# A helical minibinder against *Paraferrimonas haliotis* NADH:ubiquinone oxidoreductase

Target sequence, possibly a single domain of the protein: MDLGAAISTEQYQQVISVDSRNWSRVNDTVMGGLSRGRFVDNEGVGVFEGFVSLANNGGFALVRQATAAPLFRPQRISIKVKGDGKRYRLRLKSRANAYPIGYDAPFQTRAGVWQEFSFDPSRFQPKFRGQPVANAAPLRFDDVSEVGFIIADKQAGEFRLQIASISWQTN

Starting binder, 83 residues: MSEDEKLYERIVRELSEIARIIEADPNGEKGYEIREKLAKLYRELRGSEEAMKLFPRAFQLFAEYRGFLDEMLNDIIEEIENE

The site on the target combines strand residues (V26, L62, R64, R91) with loops carrying V30 and M31, N56 and N57, and Y99, P100, F128 and R129. The binder lays helix 4 across it, flanked by helix 3 and parts of helices 1 and 2.

Every structure and binding change here is a computer model's prediction, and nothing is measured. Each mutant is built on and compared with the best design so far, called the template. Substitutions always refer to the binder.

## The binder's loops and the charged part of helix 4

G28K ranks worse than the starting design. The glycine, in the loop after helix 1, only grazes target A98, Y99, P100 and F128. The model cannot place the lysine mutant confidently, so the cause is uncertain, but this turn may need glycine's flexibility or small size.

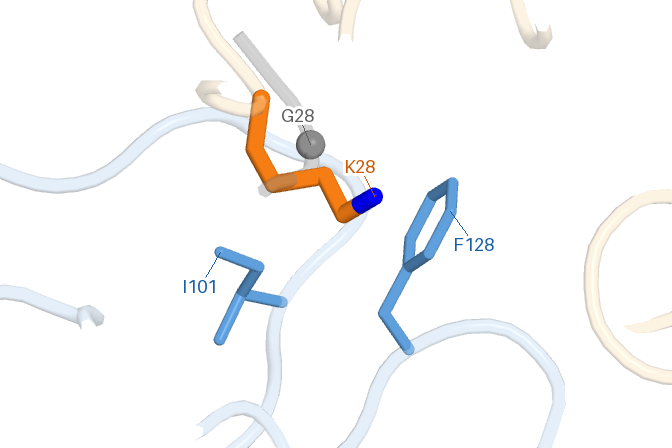
G28K near target I101 and F128, with the old side chain gray, the new one orange and target residues blue. These views use one predicted model apiece and draw its polar contacts as dashes; the text counts only contacts that most of the models share.

The calculation disfavors E71Q. On helix 4, E71 rests against target L62 and forms salt bridges with R91 and K93. Glutamine has nearly the same shape but no charge, and gives no reliable complex, suggesting that this basic patch needs the carboxylate.

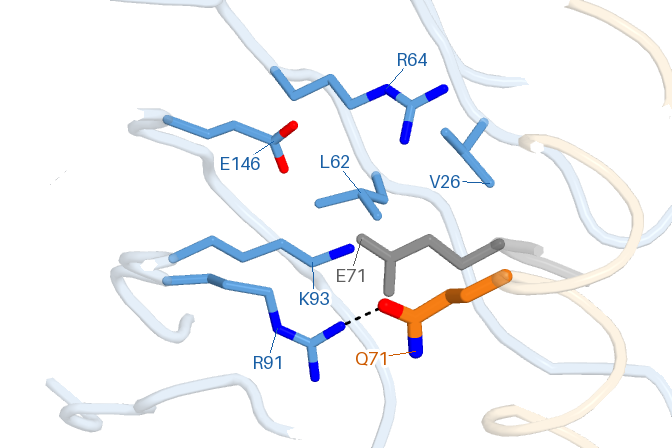
E71Q with target V26, L62, R64, R91, K93 and E146.

A63P is predicted to bind better and becomes the template. Alanine and proline both lie against target N57, so the contacts do not explain the gain. Proline may stiffen the loop between helices 3 and 4 in a useful shape.

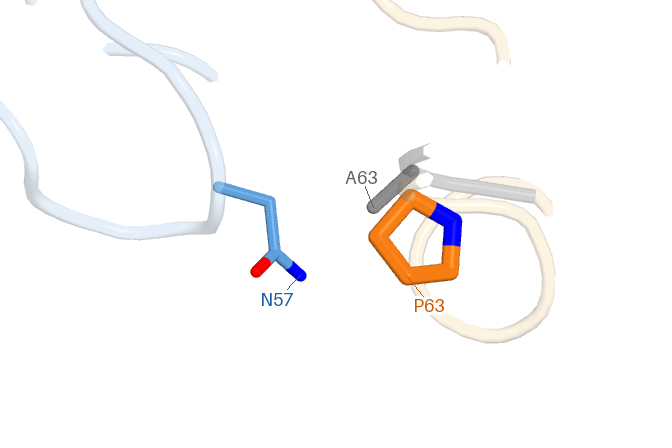
A63P beside target N57.

## The R129 edge and the V30/M31 patch

E23R ranks about the same, so the template stays. This helix 1 position trades its salt bridge with target R129 for a backbone hydrogen bond to it. Binder I22 gains a similar bond, while binder N27 loses contact with target N135. Either the salt bridge is worth little or the new bonds offset its loss.

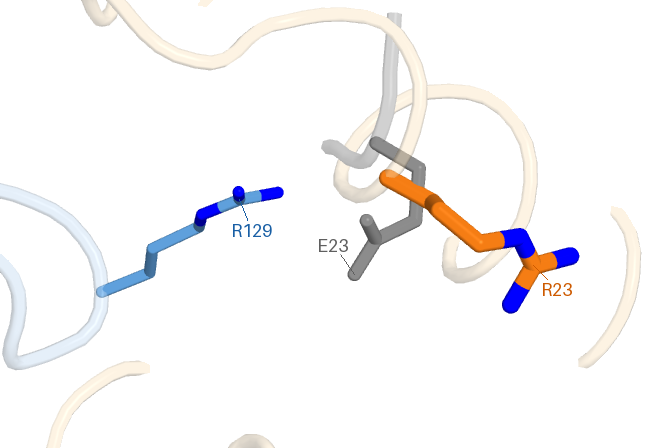
E23R beside target R129.

L73Y is predicted to be severely damaging. The helix 4 leucine packs against target V30, a good match of aliphatic side chains. The mutant has no dependable docking, perhaps because a bulkier ring with a polar tip does not fit there.

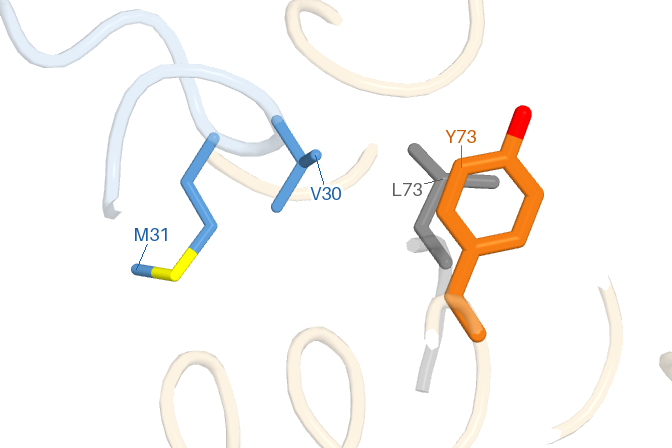
L73Y with target V30 and M31.

With E23D, predicted binding is essentially unchanged, and the template keeps E23. The shorter acid still pairs with target R129, and binder R35 picks up a hydrogen bond to target Y99. Since arginine does about as well, position 23 appears indifferent to charge.

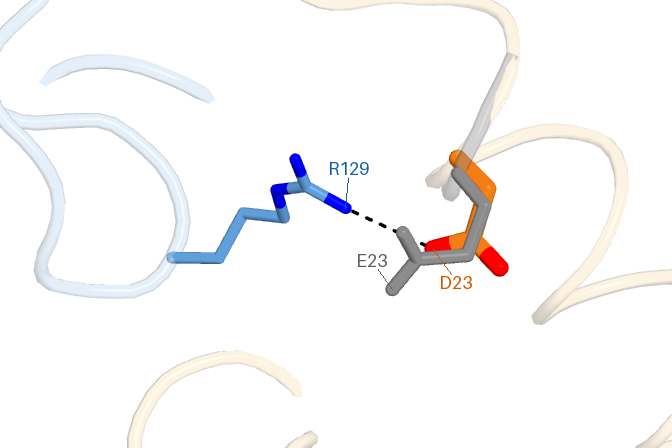
E23D beside target R129.

D70G ranks worse. The aspartate on helix 4 nestles against target D28, M31 and F60, and the model is unsure where the mutant sits. Glycine leaves no side chain to pack and tends to weaken helices, and either could account for the drop.

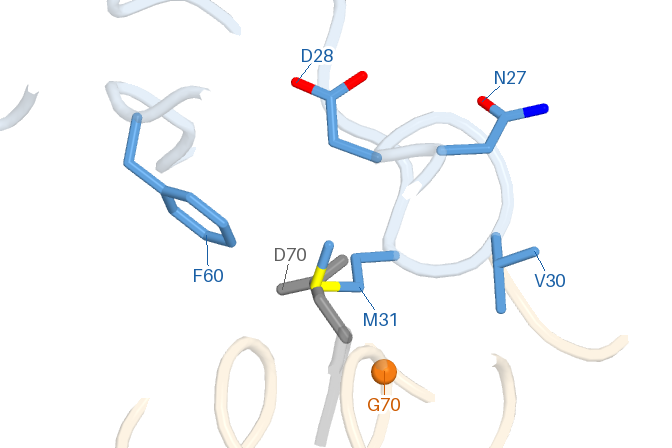
D70G with target N27, D28, V30, M31 and F60.

## Helix 3 and the following loop

F55V is predicted to be tolerated, without enough benefit to be carried forward. In the template, F55 on helix 3 has no consistent target contact, and valine merely brushes target V30. Little binding seems to depend on the ring at this stage.

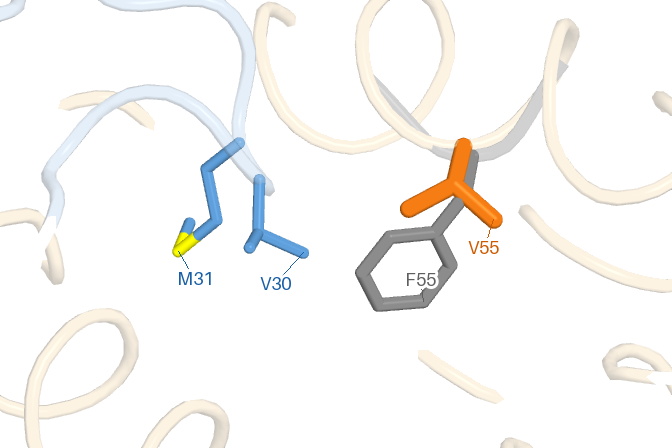
F55V near target V30 and M31.

P63D is predicted to bind worse. Aspartate keeps proline's contact with target N57 and adds a hydrogen bond to it. However, binder Q60 loses its hydrogen bonds to the backbone of target M31 and N56, along with its packing on N56. This fits the idea that proline helps by positioning its neighbors, which one new bond may not replace.

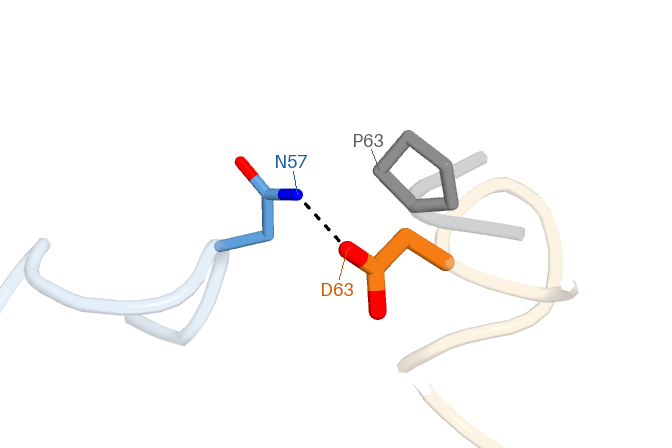
P63D beside target N57.

## The aromatic patch around Y99 and F128

F68K ranks far worse. The helix 4 phenylalanine sits against target P100, F128 and R129, and the lysine version yields no trustworthy arrangement. A likely reason is that it replaces a broad nonpolar ring with a positive charge next to an arginine.

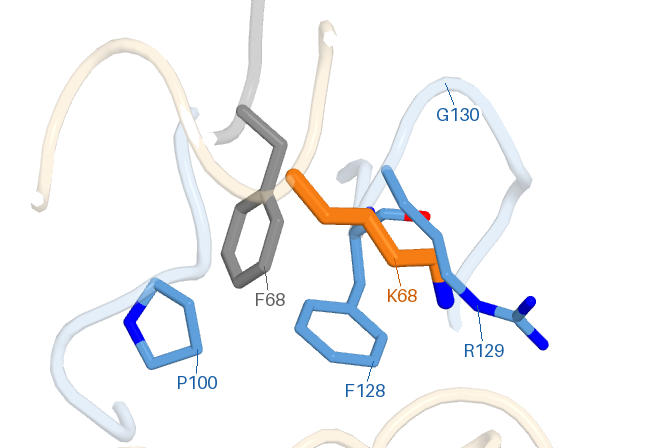
F68K laid onto the earlier design's pose, with target P100, F128, R129 and G130.

R35M/M72Y/E78D is disfavored by the calculation. In the template, R35 on helix 2 and M72 on helix 4 both lean on target Y99, while E78, further along helix 4, forms a salt bridge with target R64. The mutant's placement is uncertain. Altered packing around Y99 or the shorter reach of aspartate could be responsible, but the substitutions cannot be judged separately.

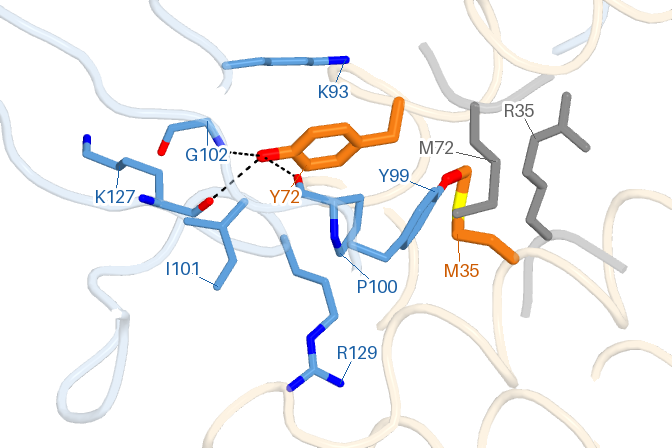
M72Y and R35M with target K93, Y99, P100, I101, G102, K127 and R129.

## The flanks on either side of helix 4

P56R is predicted to be advantageous and joins A63P in the template. The helix 3 proline only skims target V30, M31 and G32, whereas arginine hydrogen bonds to the V30 backbone and packs along M31. Its length and hydrogen bond donors plausibly suit this exposed loop.

Nearby contacts shift as well. Binder Q60 gains a backbone hydrogen bond with target N57 but loses its bond to the N56 backbone. Binder R66 lets go of the target's N57 backbone, and binder D70 comes off target M31.

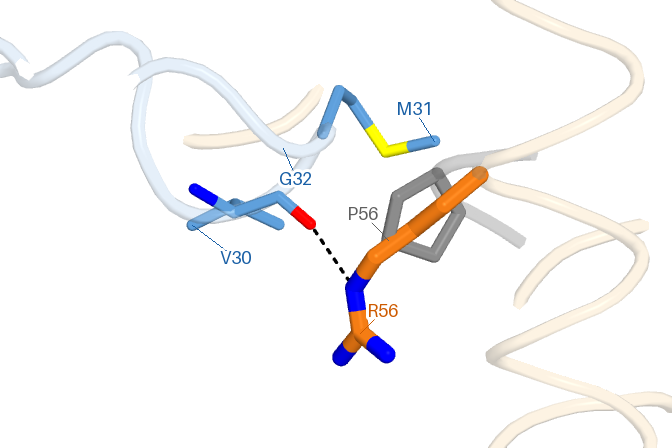
P56R with target V30, M31 and G32.

D25P/R56E/F68L is predicted to bind far worse. It replaces the loop residue D25, which touches target F128, the arginine that grips target V30 and M31, and the ring against target P100, F128 and R129. No convincing complex emerges. The separate results at 56 and 68 make both suspects, but this mutant isolates neither.

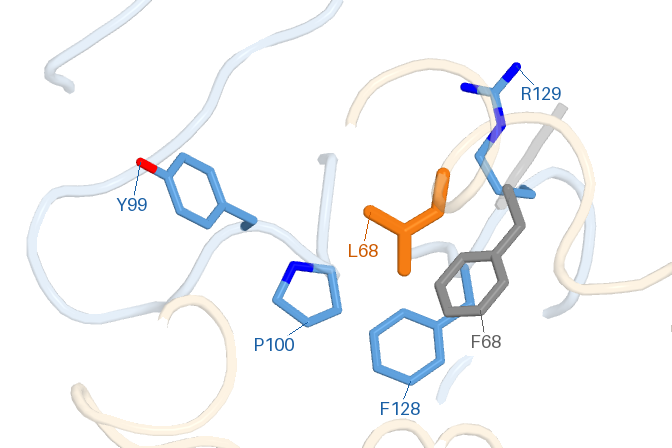
F68L with target Y99, P100, F128 and R129.

On the template that now includes R56, E23R again makes no real difference to the ranking and is not kept. The salt bridge to target R129 gives way to a backbone hydrogen bond as before, and this time binder M72 gains contact with target P100.

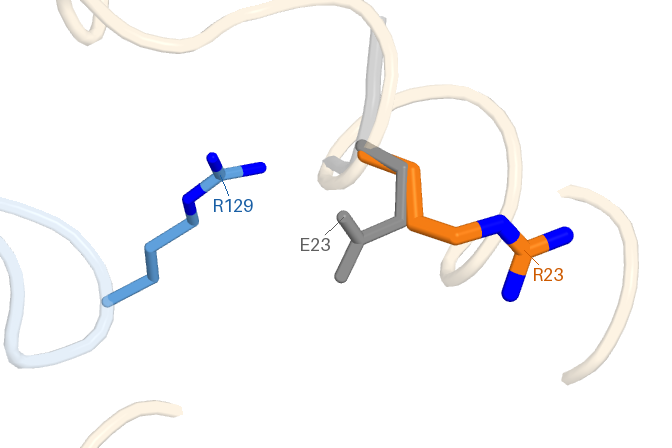
E23R beside target R129.

The calculation favors P26K/Y32E/G67Q, and all three substitutions enter the template. At the start of helix 4, G67 hardly reaches target F60, while glutamine packs against it. On helix 2, glutamate retains the contact Y32 makes with target Y99. The loop residue P26 lightly touches target F128, P132 and V133, and lysine instead puts a positive charge near target R129, normally a liability.

Elsewhere, binder E23 swaps its salt bridge with target R129 for a backbone hydrogen bond, and binder R66 gains a bond to the target's M31 backbone. Binder Q60 stops packing on target N56, and binder E71 loses a salt bridge with target R64. The new packing on F60 is an appealing explanation, but no single substitution can be credited.

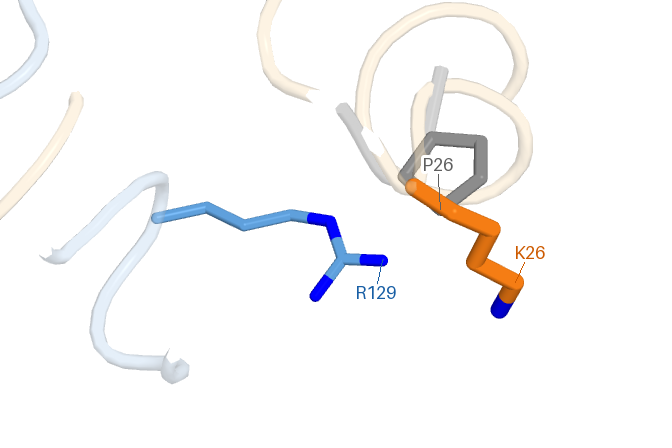
P26K beside target R129.

G31Q ranks far worse. The helix 2 glycine makes only glancing contact with target Y99, P100 and F128. Glutamine packs on Y99 and hydrogen bonds to its backbone, yet helix 4 loses its hold there: binder F68 leaves target P100, M72 leaves Y99, and D75 loses its hydrogen bond to Y99. The added side chain seems to act as a wedge where glycine allows a close approach.

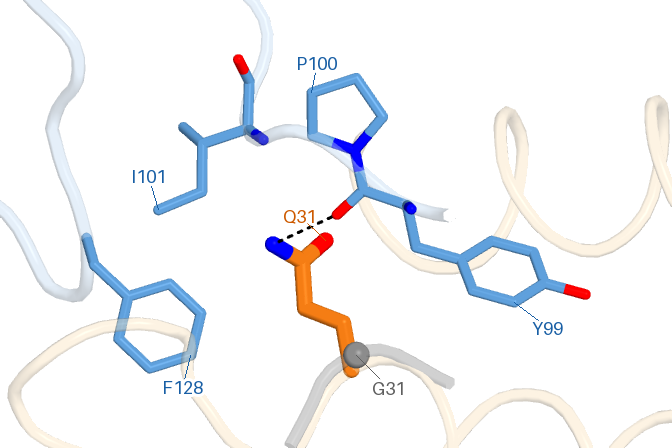
G31Q with target Y99, P100, I101 and F128.

## What this target wants from a binder

The best design overall carries P26K/Y32E/P56R/A63P/G67Q. It ranks far better than the start, and its interface is predicted with confidence.

Final sequence: MSEDEKLYERIVRELSEIARIIEADKNGEKGEEIREKLAKLYRELRGSEEAMKLFRRAFQLFPEYRQFLDEMLNDIIEEIENE

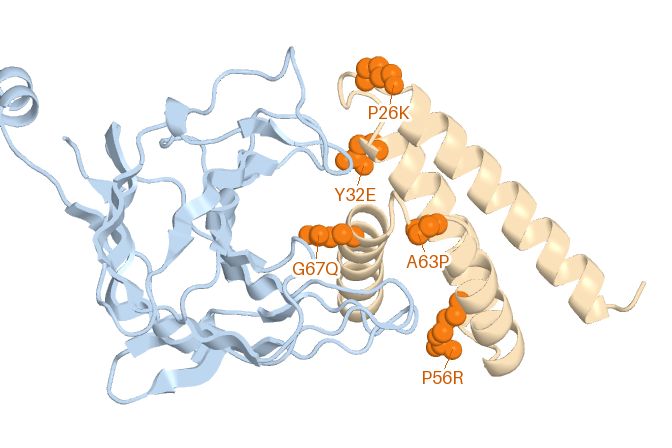
The whole final complex, with the target pale blue, the binder pale orange and side chains that differ from the start as orange spheres.

The predictions favor an interface carried by helix 4. They prefer phenylalanine at 68 against target P100, F128 and R129, leucine at 73 against target V30 and M31, aspartate over glycine at 70, and an acid at 71 for target R91. Binder D75 and E78 also pair with target R64, though neither is tested alone.

Around that core, the calculation favors proline at 63 and arginine at 56, which joins binder Q60 and R66 in hydrogen bonding to the target's loop backbones. K26, E32 and Q67 are supported only as a set. Position 23 accepts either charge, and 55 tolerates valine where tested.

The predictions argue against replacing the glycines at 28 and 31 with long side chains, neutralizing 71, putting lysine at 68 or enlarging 73 to tyrosine. They also warn against choosing a substitution for one new hydrogen bond, since both P63D and G31Q add one while disrupting other contacts, and both rank worse.